# Minibinder variants against cyclic pyranopterin monophosphate synthase

The target was bacterial cyclic pyranopterin monophosphate synthase, an enzyme of molybdenum cofactor biosynthesis. The site lay along a largely hydrophobic helix face, between a charged loop and a patch of β-sheet.

Target sequence: MADLTHIGPDGRARMVDISAKADTEREAIATGRIRMAPETLARALSRDTKKGDPLAIAELAGIMGAKRTADLIPLCHPLPLTGLKVEITEAPEGGALRVIATARTTGKTGVEMEALTAVSAACLTLYDMLKAIDKSMVIEGIELLEKSGGASGSYRKPASA

Starting binder, 63 residues: DFEEELDEGVENPYQRSTAESLKRVYRSYLKLAKENDDDGDDEAVEERAKRRVRRHRRNVLDF

Modelled complex:
């Protein structure tokens, strides 16, 4: 999706690519989940496994993963992150933990890959922390929920799928 | 107070969120160490946990 700047025969110029030329605050929110047996989920939520608190450790791993996105995704360049948050909660439908990652930068490039990488690293860490007691876990549903490339505006999108 | 140390240099809400996660990990390490050695040297256990968490802190805050 490219060039929107156009001078028509009417002299009507429009520039709809308000975008990435200005340094703006950019944000992306990604999610994922890891399904597990009910007893595994109860153990994870107790935050008491033989390897420690799986939720807290996976949150840190997600932060570390996002900061290394350019090392993992060959076409991504390093971005200066101004905000990064990973939250892990019980999935509302049960039977899973849900990971939500928010990444922010100020600049000309979006941060969706950093948010997705954070979710992925957190999910892998949850798997590692719990695999001794559940070998059938499934990481699934890693997807982008929102992104913004505009000016510092409202990022309050309605909750939608 | 080690948890106060983890709050040092926090300048924005995202760093605060990370600092809170570091505190939870620290408490988790202390709990694990206590369960493995009820008669252990509490000072040595605490120092090992602090060392591990300081390493994490460098990885997540000192880009």
């Amino acid at each position: 999706m490219a060039d929107l700047t156009h001078i028509g025969p009417d002299g009507r110029a429009r520039m709809v690519d308000i975008s990435a030329k200005a340094d703006t605050e950019r944000e992306a929110i990604a999610t994922g989940r890891i399904r597990m047996a009910p007893e595994t989920l109860a153990r994870a939520l107790s935050r008491d496994t033989k390897k420690g608190d799986p939720l807290a450790i996976a949150e840190l791993a997600g932060i570390m993963g996002a900061k290394r996105t350019a090392d993992l995704i060959p076409l991504c360049h390093p971005l200066p992150l101004t905000g990064l948050k990973v939250e892990i909660t019980e999935a509302p439908e049960g039977g899973a933990l849900r990971v939500i990652a928010t990444a922010r930068t100020t600049g000309k490039t979006g941060v969706e890959m950093e948010a997705l990488t954070a979710v992925s690293a957190a999910c892998l860490t949850l798997y590692d922390m719990l695999k001794a007691i559940d070998k059938s876990m499934v990481i699934e549903g890693i997807e982008l929920l929102e992104k913004s490339g505009g000016a510092s505006g409202s990022y309050r999108k309605p909750a939608s799928a | 107070d080690f948890e106060e140390e983890l709050d040092e240099g926090v300048e924005n809400p995202y760093q605060r969120s990370t600092a809170e996660s570091l505190k939870r990990v620290y408490r988790s390490y202390l709990k694990l160490a206590k369960e493995n050695d009820d008669d252990g040297d509490d000072e040595a256990v605490e120092e090992r946990a602090k060392r591990r968490v300081r390493r994490h802190r460098r990885n997540v805050l000192d880009f």

All structures were computed, and the effect of each change was judged from the predicted interface rather than measured. Each candidate was made from, and compared with, the best design so far, called the reference.

## Leucine 32 to valine and asparagine 59 to glutamate

With these two changes, predicted affinity was far higher than for the starting binder. On the binder's third helix, Glu59 kept asparagine's contact with target Met64 and added a salt bridge to target Arg68. On its second helix, Val32 only grazed the target's Lys50–Gly52 loop, where leucine had rested. The comparison did not separate the two changes, and both entered the reference.

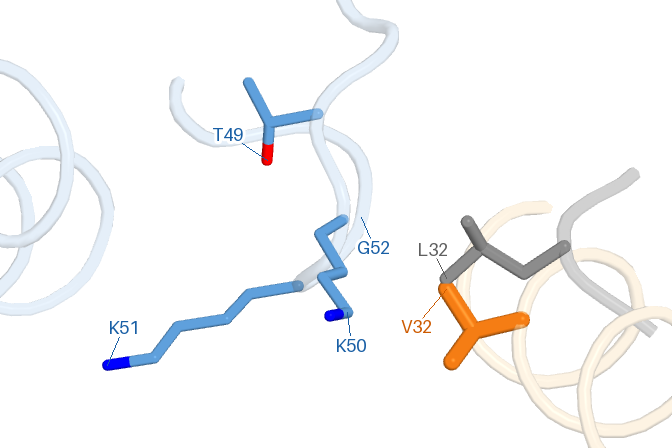
Leucine 32 to valine, with the old side chain in gray, the new one in orange and target Thr49 through Gly52 in blue. Dashes in these pictures mark polar contacts in a single prediction; the discussion ignores those that don't recur across predictions.

## Leucine 22 to serine and histidine 56 to tyrosine

This candidate was expected to be a much weaker binder. Binder His56 had lain against target Leu60, whereas tyrosine met target Met64 instead. Binder position 22 only brushed that leucine before and after. Poorer cover of the hydrophobic face may have mattered, though either change could have been responsible.

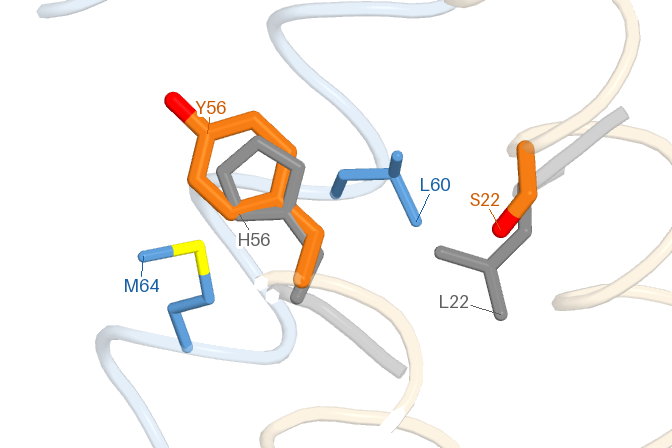
Histidine 56 to tyrosine and leucine 22 to serine, beside target Leu60 and Met64.

## Valine 32 to glutamate

The predicted effect of glutamate here was negative. Valine's light contact with the target loop shrank to Lys50 alone, with no salt bridge, and binder Tyr29 left target Ile57. The new charge apparently found no partner, despite the nearby lysines.

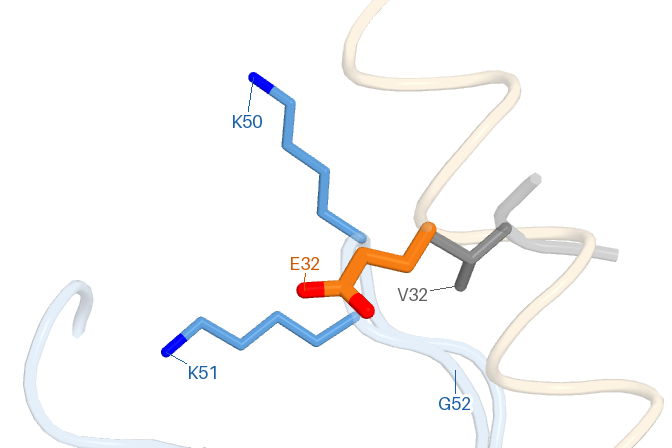
Valine 32 to glutamate, near target Lys50, Lys51 and Gly52.

## Glutamate 59 to asparagine

Restoring asparagine lowered predicted affinity. It lost both the packing against target Met64 and the salt bridge to target Arg68, and only skimmed target Lys67. This reversal showed that glutamate had contributed to the first candidate's gain, perhaps through its longer reach.

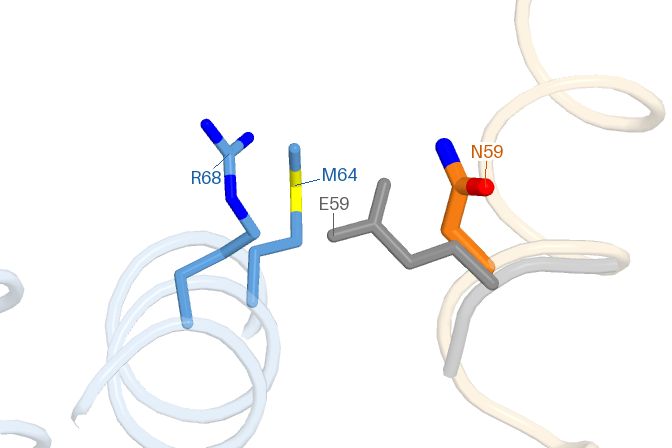
Glutamate 59 to asparagine, with target Met64 and Arg68.

## Tyrosine 14 to glutamine and arginine 24 to tyrosine

Together, these changes had a strongly negative predicted effect. Binder Tyr14 had covered Gly83, Leu84, Lys85 and Arg104 on the target's sheet, and glutamine gave up that patch. Binder Tyr24 traded arginine's salt bridge with target Glu59 for contacts with target Lys51, Gly52 and Ile57, including a hydrogen bond to the lysine's backbone. The binder shifted, and its Val25 came away from the target helix. Neither change could be blamed alone.

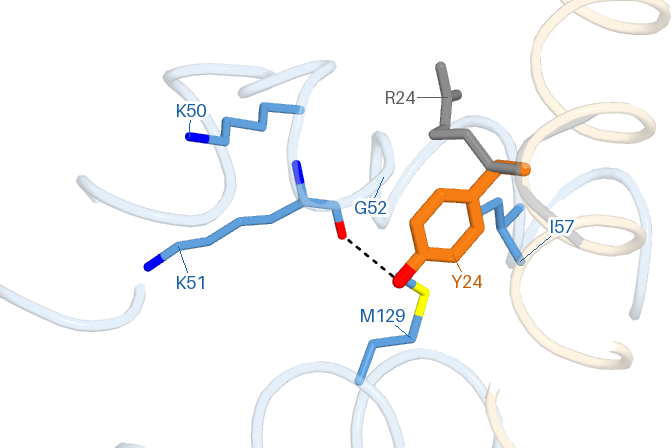
Arginine 24 to tyrosine, with the old binder overlaid on the new pose, near target Lys50, Lys51, Gly52 and Ile57.

## Valine 25 to serine

Predicted affinity was much lower with serine. Valine, midway along the binder's second helix, had nestled among target Ala56, Ile57 and Leu60, which serine hardly reached. A hydroxyl probably suited this patch poorly, since nonpolar side chains cannot replace its hydrogen bonds to water.

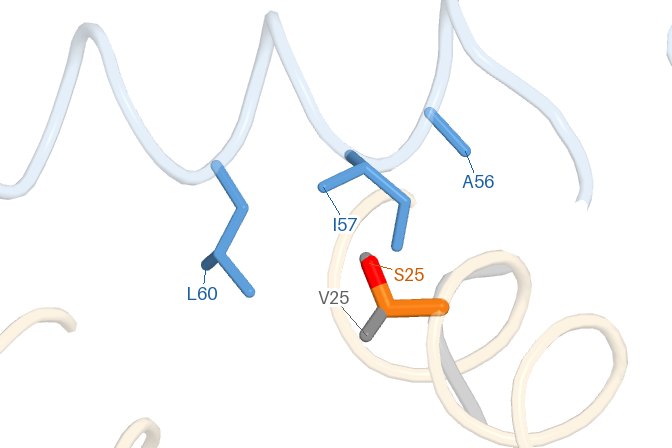
Valine 25 to serine, facing target Ala56, Ile57 and Leu60.

## Tyrosine 14 to tryptophan

The tryptophan candidate was expected to be a stronger binder, and it became the reference. The new ring kept tyrosine's contacts with target Gly83, Leu84, Lys85 and Arg104 and extended to target Thr102. Its broader face likely covered more of the sheet, where glycine leaves room for a flat side chain.

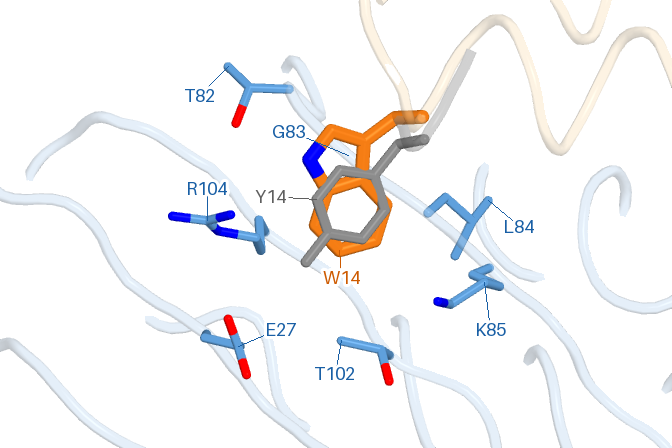
Tyrosine 14 to tryptophan, over target Gly83, Leu84, Lys85, Thr102 and Arg104.

## Glutamate 59 to tyrosine and valine 60 to glutamine

This pair sent predicted affinity far lower. Binder Tyr59 lay against target Met64 and Lys67, but the salt bridge was gone. Binder Gln60 lost valine's hold on target Leu60 and Ile63, and the binder's terminal Phe63 slipped off target Thr82 and Gly83. Putting a polar residue in valine's place was a plausible cause, though it was not tested alone.

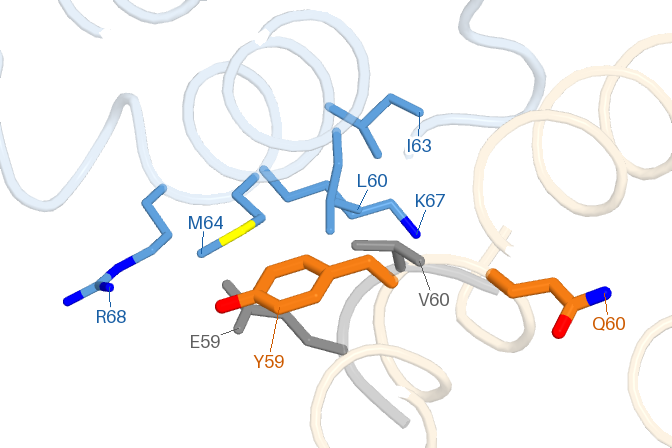
Glutamate 59 to tyrosine and valine 60 to glutamine, along target Leu60, Ile63, Met64, Lys67 and Arg68.

## Histidine 56 to aspartate and valine 60 to aspartate

The predicted effect of the two aspartates was sharply negative. Binder Asp56 scarcely met target Leu60, where histidine had sat. Binder Asp60 left target Leu60 and Ile63 for Met64, and took over the salt bridge to target Arg68 from binder Glu59. That exchange probably did little to offset the cost of two charges beside a hydrophobic surface.

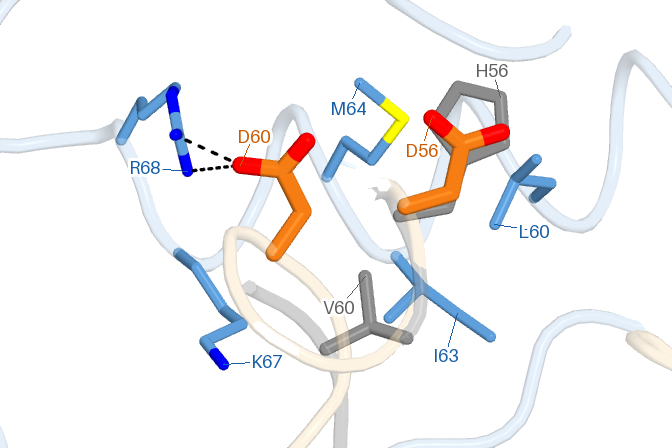
Valine 60 to aspartate and histidine 56 to aspartate, with target Leu60, Ile63, Met64, Lys67 and Arg68.

## Arginine 24 to isoleucine

A much weaker binder was expected from this change. Isoleucine settled against target Asp53 and Ala56 and relieved the like-charge approach to target Arg47. However, the salt bridge to target Glu59 disappeared, as did the contact between binder Tyr29 and target Ile57. Arginine's pairing seemed to outweigh its repulsion.

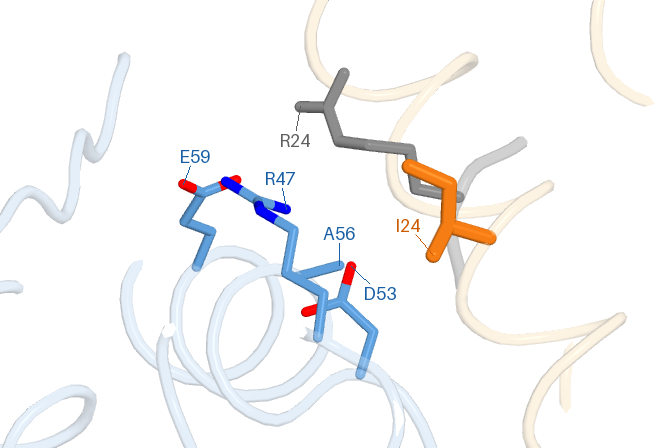
Arginine 24 to isoleucine, among target Arg47, Asp53, Ala56 and Glu59.

## Serine 28 to lysine and phenylalanine 63 to threonine

For this candidate, predicted affinity was far lower. Binder Lys28 formed a salt bridge with target Asp48 but lost serine's hydrogen bond to the backbone of target Asp53. At the binder's end, phenylalanine had spanned target Lys67 and Leu81 through Leu84, of which threonine only grazed Leu81. The lost hydrogen bond may have been costly, but the two effects were not separated.

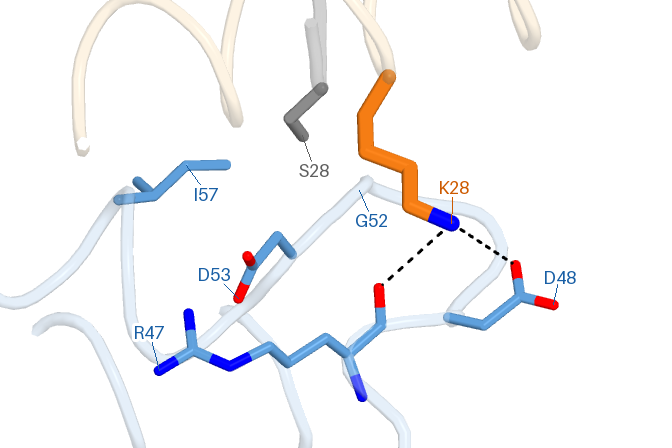
Serine 28 to lysine, near target Arg47, Asp48, Gly52, Asp53 and Ile57.

## Valine 25 to alanine

Alanine left predicted affinity about the same, and the reference kept valine. Like serine, it made only faint contact with target Ala56, Ile57 and Leu60, while a few contacts elsewhere rearranged. The contrast suggested that serine's penalty came from polarity more than small size.

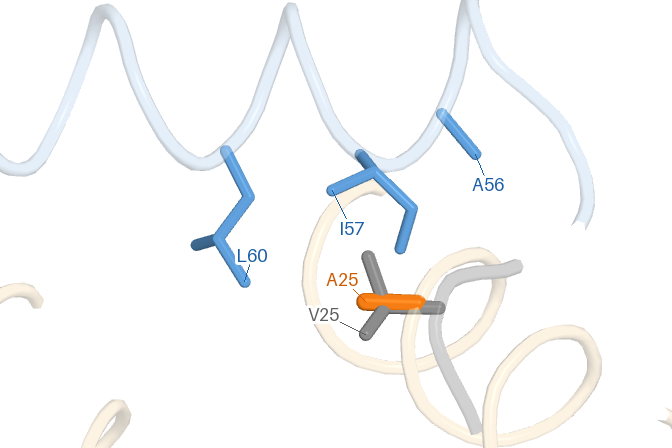
Valine 25 to alanine, facing target Ala56, Ile57 and Leu60.

## Arginine 48 to glutamate and glutamate 59 to glutamine

The predicted effect was roughly neutral, and neither change was kept. Binder position 48, on the third helix, made no consistent contact with the target with either charge. Binder Gln59 lost the salt bridge but stayed loosely in touch with target Met64, Lys67 and Arg68.

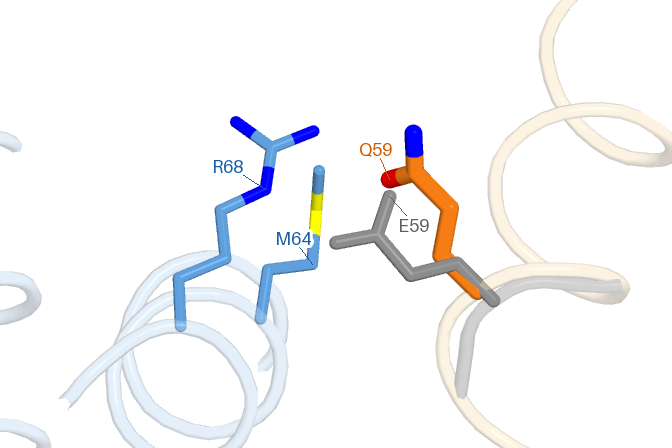
Glutamate 59 to glutamine, beside target Met64 and Arg68.

## Glutamate 59 to glutamine

With glutamine alone, the candidate was expected to bind about as well as the reference, which stayed in place. Contact with target Met64 again loosened and the salt bridge to target Arg68 vanished, so that bridge appeared dispensable. Because the shorter asparagine had fared worse, length may have mattered more than charge.

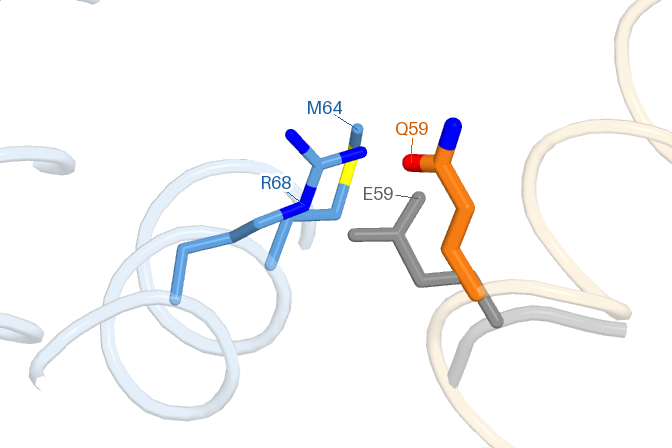
Glutamate 59 to glutamine, with target Met64 and Arg68.

## Phenylalanine 63 to leucine

Predicted affinity hardly moved with leucine, and phenylalanine was retained. Leucine kept none of the ring's contacts with target Lys67 and Leu81 through Leu84, so the contacts did not explain the result. This tolerance hinted that binder Lys28 had been the costlier half of the earlier pair, although threonine need not behave like leucine.

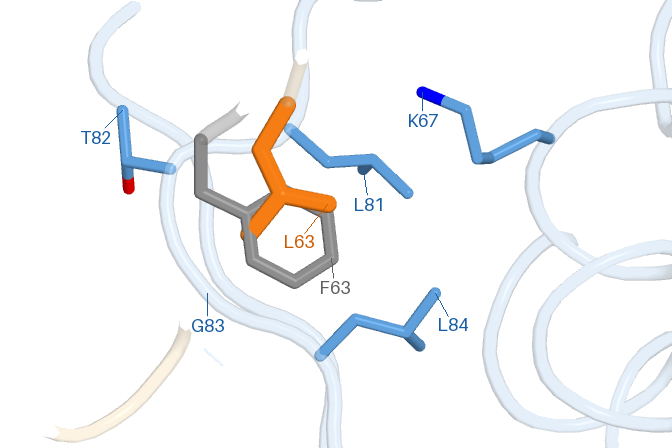
Phenylalanine 63 to leucine, near target Lys67 and Leu81 through Leu84.

## Serine 21 to leucine

The predicted effect of this change was positive, and it was carried forward. Serine, on the binder's second helix, had only brushed target Glu59 and Ile63, whereas leucine fitted against target Ala56, Glu59 and Leu60. Binder Arg24 also gained contact with target Ala56. The larger nonpolar side chain probably buried more of the helix face.

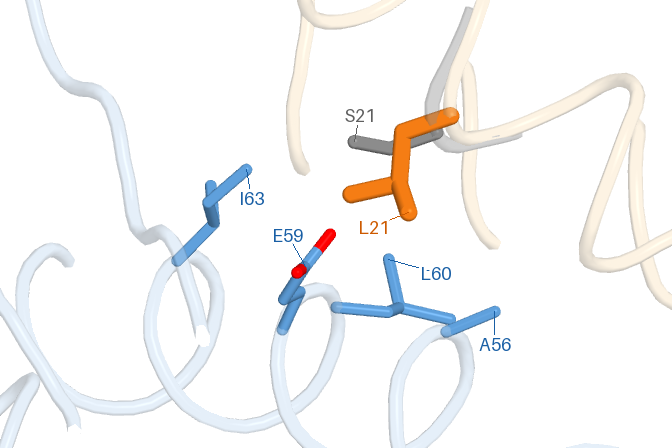
Serine 21 to leucine, against target Ala56, Glu59, Leu60 and Ile63.

## The final design and what the predictions favored

The best design combined tyrosine 14 to tryptophan, serine 21 to leucine, leucine 32 to valine and asparagine 59 to glutamate. Its predicted affinity was far higher than the starting binder's, and its interface was modelled with confidence.

Final sequence: DFEEELDEGVENPWQRSTAELLKRVYRSYLKVAKENDDDGDDEAVEERAKRRVRRHRREVLDF

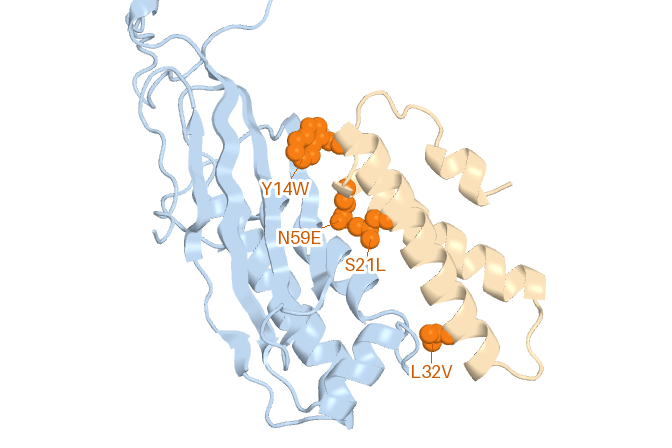
The whole final complex, with the target in pale blue, the binder in pale orange and the side chains that differ from the start as orange spheres.

The predictions favored a broad aromatic ring at binder position 14, over the target's sheet, and nonpolar side chains at binder positions 21, 25 and 60, around target Leu60. Leucine improved on serine at 21, and either valine or alanine served at 25.

Around that core, they favored a binder with arginine at 24, valine over glutamate at 32, and glutamate or glutamine at 59. Support for keeping binder Ser28, His56 and Val60 came only from paired changes, while binder positions 48 and 63 showed some tolerance.

The changes to avoid, by these predictions, were a hydrophobic isoleucine in place of binder Arg24, a short asparagine at binder position 59, and serine, glutamine or aspartate in place of the nonpolar side chains facing the target's hydrophobic helix.